# Nanobody variants against a PilZ domain-containing protein

Target, a PilZ domain-containing protein from Chromatiales: MNTDRRRHPRIPMEVEVELHVPAEALRVVRTRDLSGSGVLLLMPAEGRPAIGARVQVRVVGALGDGDAPPLVPATVVRDLPEGVAVAFEGC

Starting nanobody, numbered sequentially along its chain: QLQLVESGGGLVQAGGSMRLSCAASRNIVLLEMGWHRQAPGKQRELVAKILAGSTYYADSVKGRFTISRDNTKNTVYLQMNSLKVEDTAVYYCAANLPSSPDPYWGQGTQVTVSS

Predicted starting complex, target first:
Amino acid sequence: MNTDRRRHPRIPMEVEVELHVPAEALRVVRTRDLSGSGVLLLMPAEGRPAIGARVQVRVVGALGDGDAPPLVPATVVRDLPEGVAVAFEGC
Amino acid sequence: QLQLVESGGGLVQAGGSMRLSCAASRNIVLLEMGWHRQAPGKQRELVAKILAGSTYYADSVKGRFTISRDNTKNTVYLQMNSLKVEDTAVYYCAANLPSSPDPYWGQGTQVTVSS
């Protein structure tokens, strides 16, 4: 009776993303949804981008057609115990 | 966990317009969102998709259909103009991530275009 589980893909609660900060090495971090449209980038306290920093975020992996996902512009808006919250520009 | 709820389908005259909505239960800003349709006796086909402001349309709907989204409402739209009888189908909202091999589907909404 569990034949449907393979046919309902699971979207993970924490998604891995590339974090692109100007002039810094690429980092891969996990994300968590926040209320509203914000996303939490899970990061240790050292080396976080500052509030107001403009960054780019890209989901790790390839799209179904093999292309890389686009870089999505974001701004750091909060510093939280687990990491930094970012807001995304338009879409 | 993720729920997709389509709405806005129904009966419409050929040449008319209709807007479908897909409400998601989580933030969709990093997701590839799309609309697919399945006509009677046919395989499900991609209609339109959107990721980070980039859009794609099937040739059969280009210039007539517009996909858009409101990230603050976690909602994706399909505006359908100049509808044809051939557009009659069940329309499905889909959400996709690169790390997942299969999309997550809504339950679909019927669109019926009468001549």
């Amino acid at each position: 009776m569990n034949t449907d589980r393979r046919r309902h893909p699971r979207i993970p609660m924490e998604v891995e993303v590339e974090l692109h900060v100007p002039a810094e090495a690429l980092r891969v971090v996990r994300t968590r949804d926040l209320s509203g449209s914000g996303v939490l980038l899970l990061m240790p306290a050292e080396g976080r981008p500052a509030i107001g920093a403009r960054v780019q975020v890209r989901v790790v992996g390839a799209l179904g057609d093999g292309d890389a996902p686009p870089l999505v512009p974001a701004t750091v808006v909060r510093d939280l115990p687990e990491g930094v919250a970012v807001a995304f520009e338009g879409c | 966990q993720l729920q997709l709820v389509e709405s806005g389908g129904g009966l419409v005259q050929a040449g008319g317009s209709m807007r479908l909505s897909c409400a998601a239960s989580r933030n969709i800003v990093l997701l590839e969102m799309g609309w697919h349709r399945q006509a009677p006796g046919k395989q499900r086909e991609l209609v339109a998709k959107i990721l980070a402001g980039s859009t794609y349309y099937a040739d059969s709907v280009k210039g007539r259909f517009t996909i858009s989204r409101d990230n603050t409402k976690n909602t994706v739209y399909l505006q359908m103009n100049s509808l044809k009888v051939e557009d009659t189908a069940v329309y499905y909202c889909a959400a996709n991530l690169p790390s997942s091999p299969d999309p997550y589907w809504g339950q679909g909404t019927q669109v019926t275009v009468s001549s």

All structures and outcomes here are computed predictions, not assay measurements.

## 1. K49→D, L51→F

The starting nanobody is the first reference. In its CDR2, K49 grazes target D65, and L51 rests against target L63 and P70. The mutant is a predicted regression from the reference. It has no reliable pose. An acid near D65 may be repelled, or the phenyl ring may fit poorly.

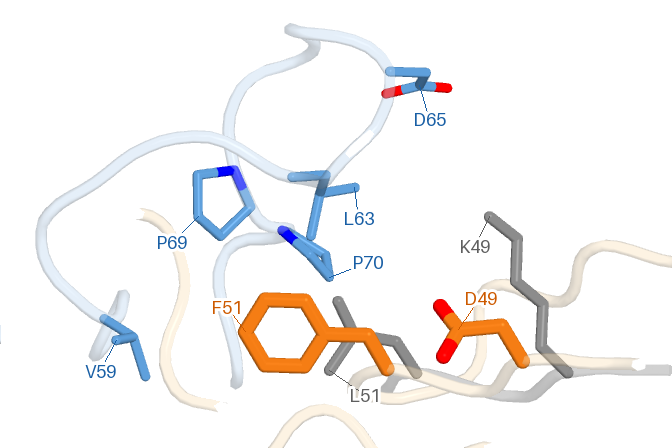
L51→F and K49→D with target L63, D65 and P70; old side chains are gray, new ones orange and target residues blue. Throughout, dashed lines are the polar contacts of just the one model drawn; the discussion ignores those that don't recur across predictions.

## 2. P98→L, S100→R

In CDR3, P98 lies against target V59, G61, A62 and P69, while S100 brushes target P9. The variant is predicted to perform worse than the reference. Its placement is uncertain, but proline's compact ring may suit this patch better than leucine does.

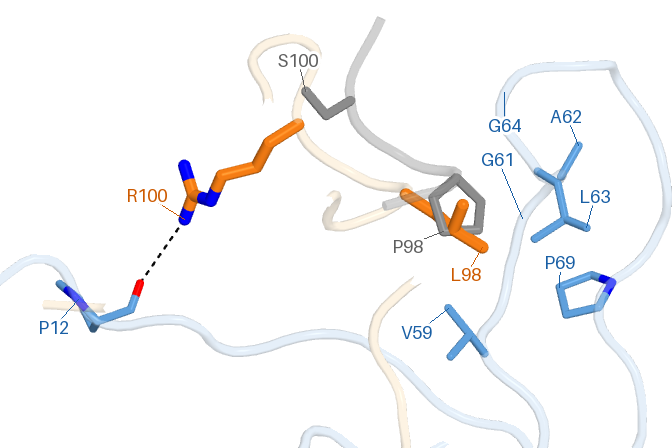
P98→L and S100→R with target V59, G61, A62 and P69.

## 3. P98→G, D102→R, P103→E

Within CDR3, P98 covers the patch around target V59, D102 contacts target P9, and P103 just reaches that same proline. The modelled interface is worse than the reference's. No dependable pose emerges. Removing two prolines could leave the loop too flexible.

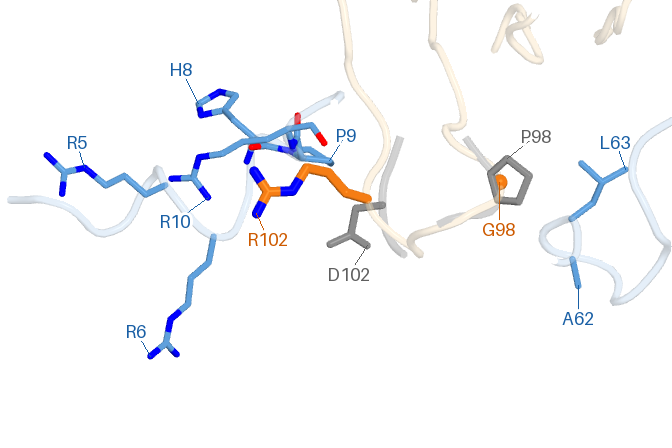
P98→G and D102→R, overlaid on the reference pose, with target P9, R10 and A62.

## 4. N27→H, L30→Y, L51→Y

In CDR1, N27 hydrogen-bonds to target D33 and S37, and L30 contacts target V59 and F88. CDR2's L51 meets target L63 and P70. The predicted interaction weakens relative to the reference. The new contacts are unresolved, though three larger, aromatic side chains may crowd the interface.

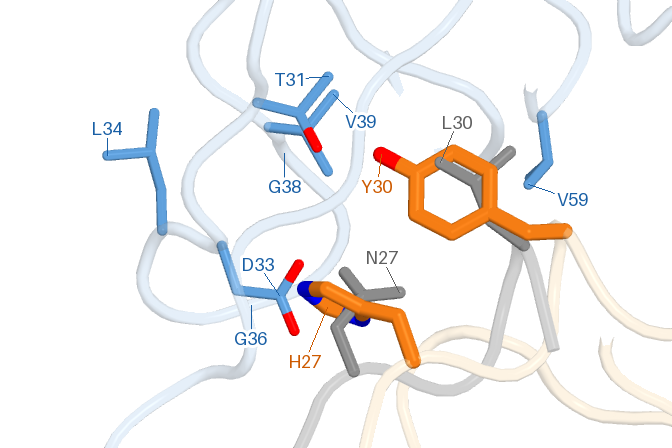
N27→H and L30→Y with target D33, V39 and V59.

## 5. N96→Q, S99→V, S100→G

CDR3's N96 and S99 make no lasting target contact, and S100 only skims target P9. This mutant is computed to bind more weakly than the reference. It cannot be placed reliably, and the sparse original contacts do not explain the loss.

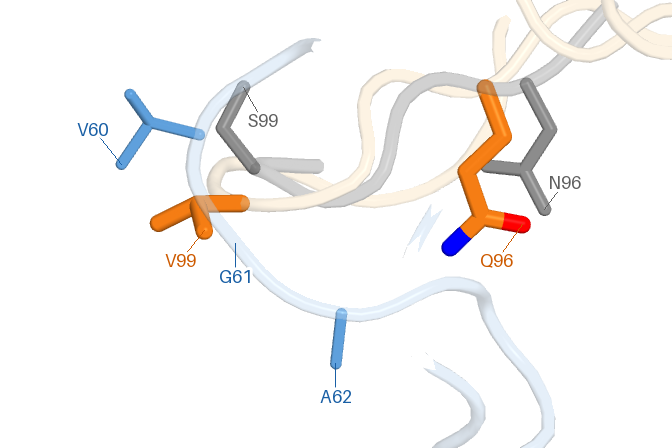
S99→V and N96→Q with target V60, G61 and A62.

## 6. R26→L, L97→V

CDR1's R26 forms a salt bridge with target D33, hydrogen-bonds to the target's P12 backbone and touches its I11. CDR3's L97 sits against target I11, P12 and V15. The substitutions reduce predicted affinity relative to the reference. The pose is unresolved, but leucine cannot replace arginine's polar bonds, and valine may have too little reach.

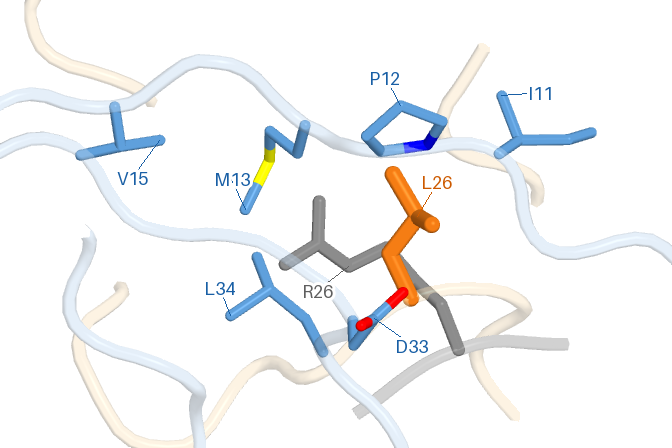
R26→L with target I11, P12 and D33.

## 7. N27→D, L31→R, P98→T

In CDR1, N27 bonds to target D33 and S37, and L31 contacts target I11. CDR3's P98 covers the target's V59 patch. The prediction is a step back from the reference, with no settled pose. Plausible costs include an acid beside D33, a charge against nonpolar I11 and the loss of proline's rigidity.

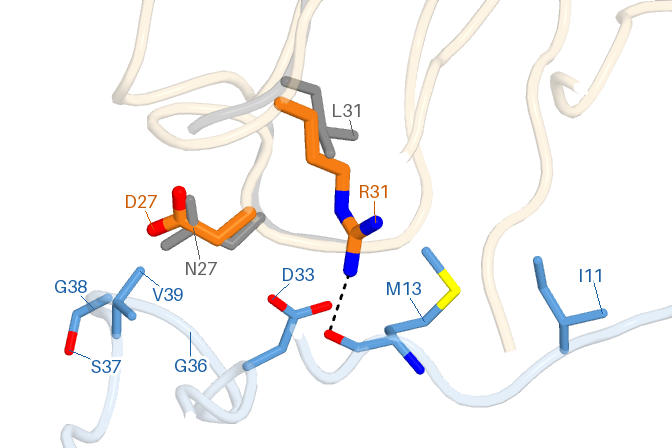
N27→D and L31→R with target I11, D33 and S37.

## 8. L51→F, P98→G

CDR2's L51 touches target L63 and P70, and CDR3's P98 touches target V59, G61, A62 and P69. The variant is expected to perform worse than the reference. No clear binding mode appears. Both substitutions may disturb the fit to the same target loop, one by adding bulk and the other by removing it.

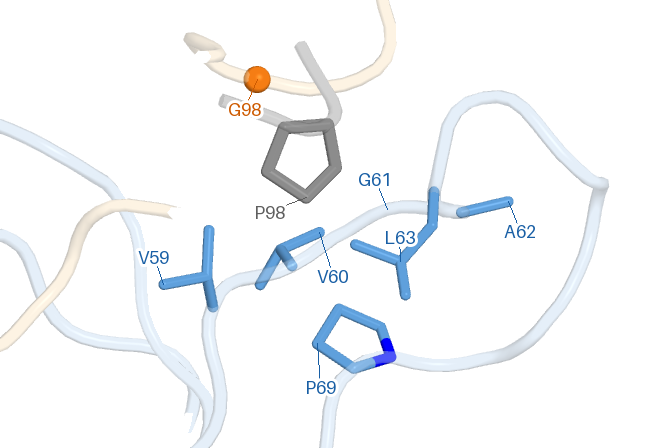
P98→G, overlaid on the reference pose, with target V59, G61, A62 and P69.

## 9. V29→A, G53→E, Y104→W

CDR1's V29 contacts target F88. CDR2's G53 grazes target C91, and CDR3's Y104 lightly touches target H8, P9 and I11. The predicted interface is far better than the reference's, and this mutant becomes the reference.

W104 packs against target R10 and I11, A29 still meets F88, and E53 has no steady partner. Binder R26 gains a hydrogen bond to the I11 backbone, and binder N27 gains contact with target V39 and F88, although L51 loses target L63. The broad indole or a closer CDR1 fit may contribute, but no substitution can be credited alone.

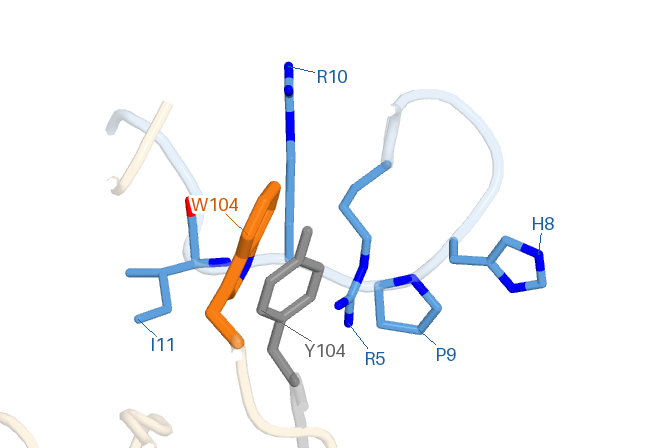
Y104→W with target P9, R10 and I11.

## 10. N96→K, W104→Y

In CDR3, N96 skims target I11, while W104 lies against target R10 and I11. The modelled interaction strengthens relative to the reference, and both substitutions carry forward.

K96 only brushes I11, Y104 only brushes R10, and binder R26 no longer packs against I11. These contacts do not explain the gain, but tryptophan at 104 appears dispensable.

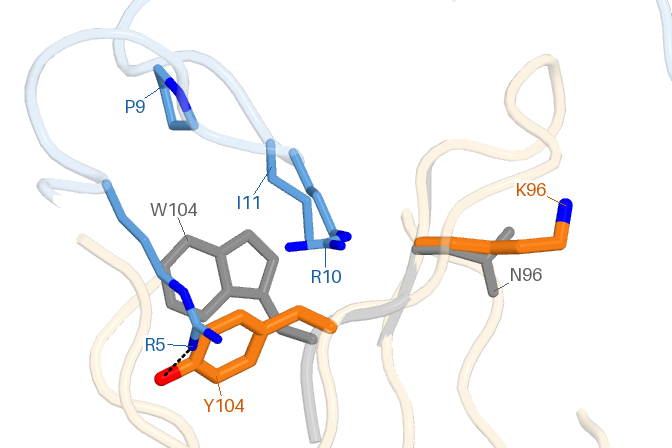
W104→Y and N96→K with target R10 and I11.

## 11. N27→H, L51→I

CDR1's N27 hydrogen-bonds through its backbone to target D33, bonds to the target's S37 backbone and contacts its V39 and F88. CDR2's L51 touches target P70. The mutant is predicted to bind more weakly than the reference.

H27 bonds to D33 and touches V39 but lacks the S37 and F88 contacts, while I51 retains P70. This suggests that the smaller amide fits better at 27, though an effect of isoleucine cannot be excluded.

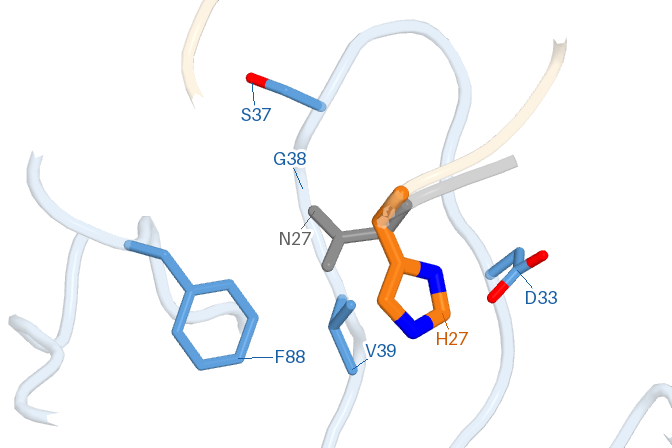
N27→H with target D33, S37, V39 and F88.

## 12. R26→Y, Y104→E

CDR1's R26 pairs with target D33 and bonds to the backbone of target I11 and P12. CDR3's Y104 grazes target R10. The substitutions lower expected affinity relative to the reference.

Y26 rests on target M13 and D33 without those polar bonds. E104 bonds to the R10 backbone and packs against R10 and I11. Target V59 trades binder L97 for L30, and binder S99 loses target G61. Losing arginine's interactions probably outweighs the new contacts.

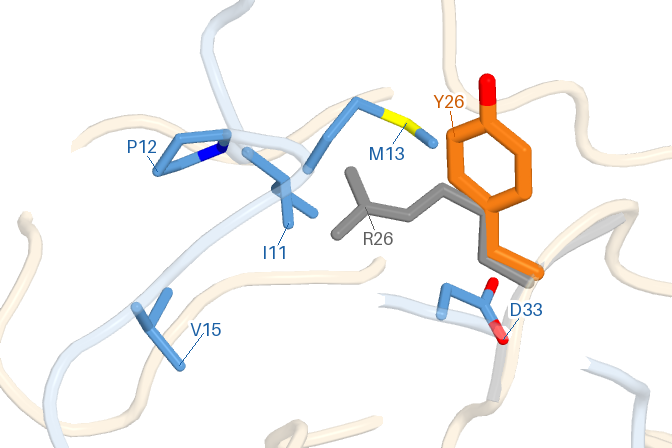
R26→Y with target I11, P12, M13 and D33.

## 13. P103→E, Y104→W

In CDR3, the P103 backbone hydrogen-bonds to target R10, which Y104 just reaches. The computed result is a large regression from the reference.

E103 loses that bond and only skims target R7 and P9. W104 covers target P9, R10 and I11 and bonds to the P9 backbone. Binder S99 gains a bond to the target's V60 backbone, while R26 loses its bond to target I11. Since tryptophan is tolerated in mutant 9, replacing the proline is the likelier cost.

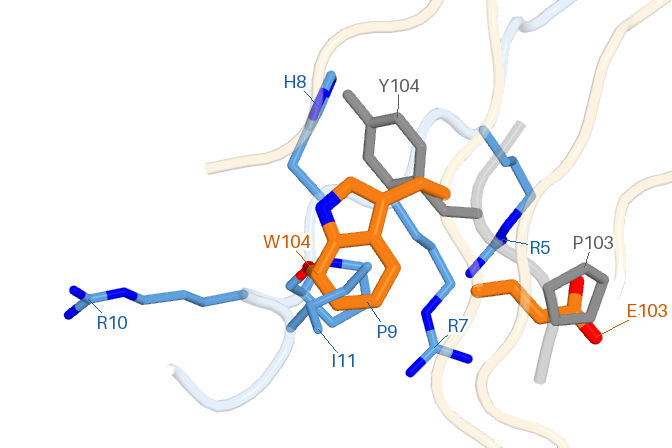
Y104→W and P103→E with target R7, P9, R10 and I11.

## 14. S99→L, D102→Q

CDR3's S99 sits against target G61, and D102 against target R10. The variant is predicted to perform far worse than the reference. It has no trustworthy pose. Leucine may be too large beside G61, and glutamine removes a charge that could complement R10.

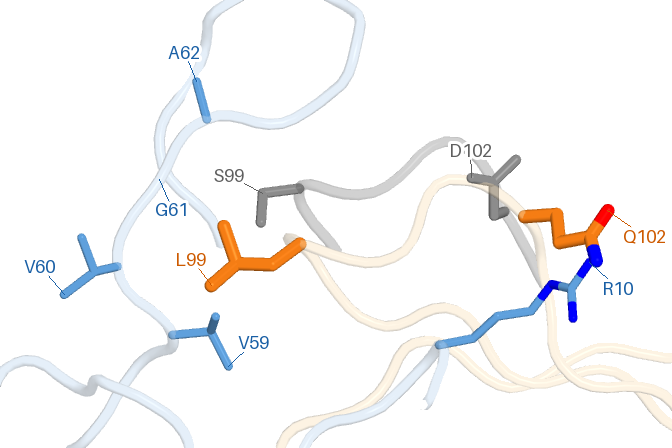
S99→L and D102→Q, overlaid on the reference pose, with target R10 and G61.

## 15. L30→Y, P98→T

CDR1's L30 nestles among target strand residues V57, V72 and F88, while CDR3's P98 contacts target V59 and P69. The modelled interface is far worse than the reference's, and its geometry is unresolved. Tyrosine may overfill the nonpolar site, and threonine may loosen CDR3.

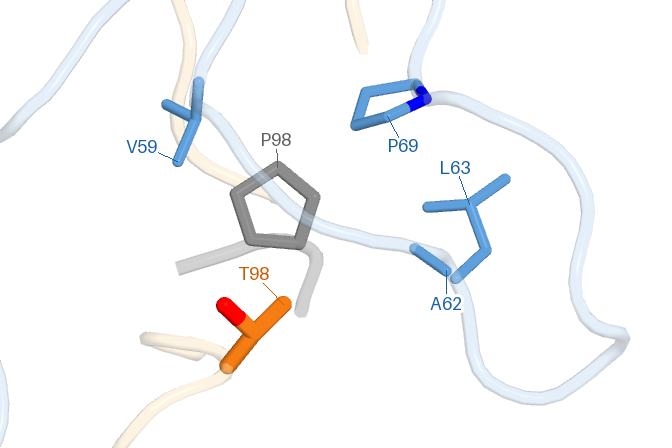
P98→T, overlaid on the reference pose, with target V59 and P69.

## 16. K96→Y, P103→W

In CDR3, K96 brushes target I11, and the P103 backbone bonds to target R10. The predicted interaction weakens sharply relative to the reference. No reliable pose results. Two bulky aromatics might distort the loop.

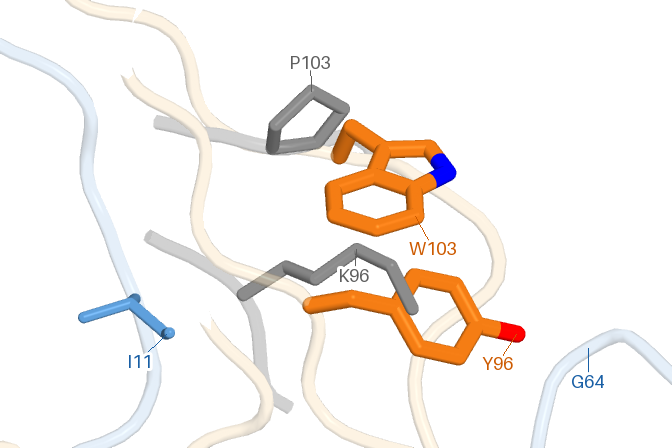
K96→Y and P103→W with target I11 and G64.

## 17. L30→D, Y104→P

CDR1's L30 contacts target V57, V72 and F88, and CDR3's Y104 skims target R10. This mutant is expected to bind far more weakly than the reference. Its placement is uncertain. Burying a carboxylate among nonpolar residues is probably costly, and proline may strain the end of CDR3.

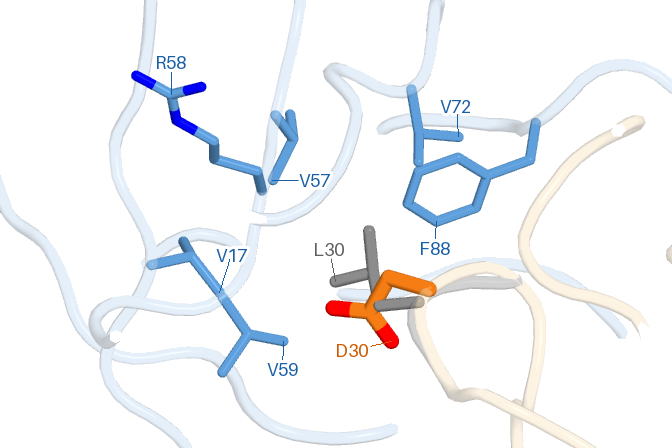
L30→D, overlaid on the reference pose, with target V57, V72 and F88.

## 18. A29→V, A95→L

CDR1's A29 touches target F88, while CDR3's A95 only just reaches target I11. The substitutions enhance predicted affinity over the reference, and both are kept.

The pose shifts. V29 retains F88, and L95 packs against I11, as binder L4 and R26 now do. Binder L51 regains target L63. In exchange, R26 loses its bond to the I11 backbone, L31 leaves I11, and L97 leaves target V59. Better nonpolar packing around I11 is a plausible cause, though neither substitution is tested alone.

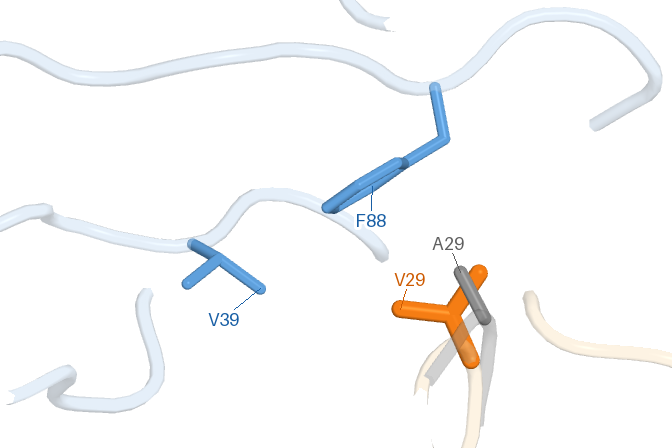
A29→V with target V39 and F88.

## What the predictions favor

Mutant 18 is the best design overall, with a confidently modelled interface and a predicted ranking far above the start. It differs from the start by G53→E, A95→L and N96→K.

Final sequence: QLQLVESGGGLVQAGGSMRLSCAASRNIVLLEMGWHRQAPGKQRELVAKILAESTYYADSVKGRFTISRDNTKNTVYLQMNSLKVEDTAVYYCALKLPSSPDPYWGQGTQVTVSS

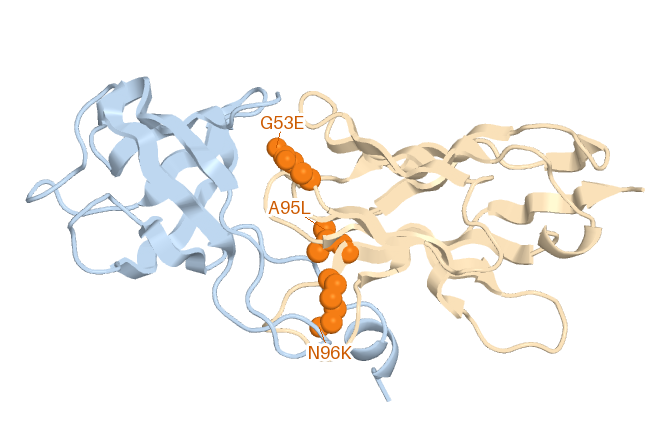
The final complex, with the target pale blue, the binder pale orange and side chains that differ from the start as orange spheres.

Every mutant combines substitutions, so preferences at single positions are inferences. In CDR1, the predictions favor arginine at 26, which pairs with target D33 and bonds to the target's P12 backbone, and asparagine at 27, which bonds to target D33 and S37. Leucine at 30 suits the hydrophobic site formed by target V57, V72 and F88, and either alanine or valine serves at 29.

Around target I11, P12 and V15, aliphatic side chains are favored, supplied by binder L95, L97 and framework L4. Framework Q3 and CDR3's Y104 also cover target R10 and I11, although extra contacts at 104 do not reliably improve a design. Along the target stretch from V59 to P70, the predictions favor compact nonpolar residues: binder P98, L51 and A52.

The best designs also keep S99, D102 and P103 in CDR3. The changes to avoid are those that recur in poorer predictions: replacing R26, N27, P98 or P103, adding aromatic bulk at 30 or 51, and putting a charge in place of the CDR1 leucines.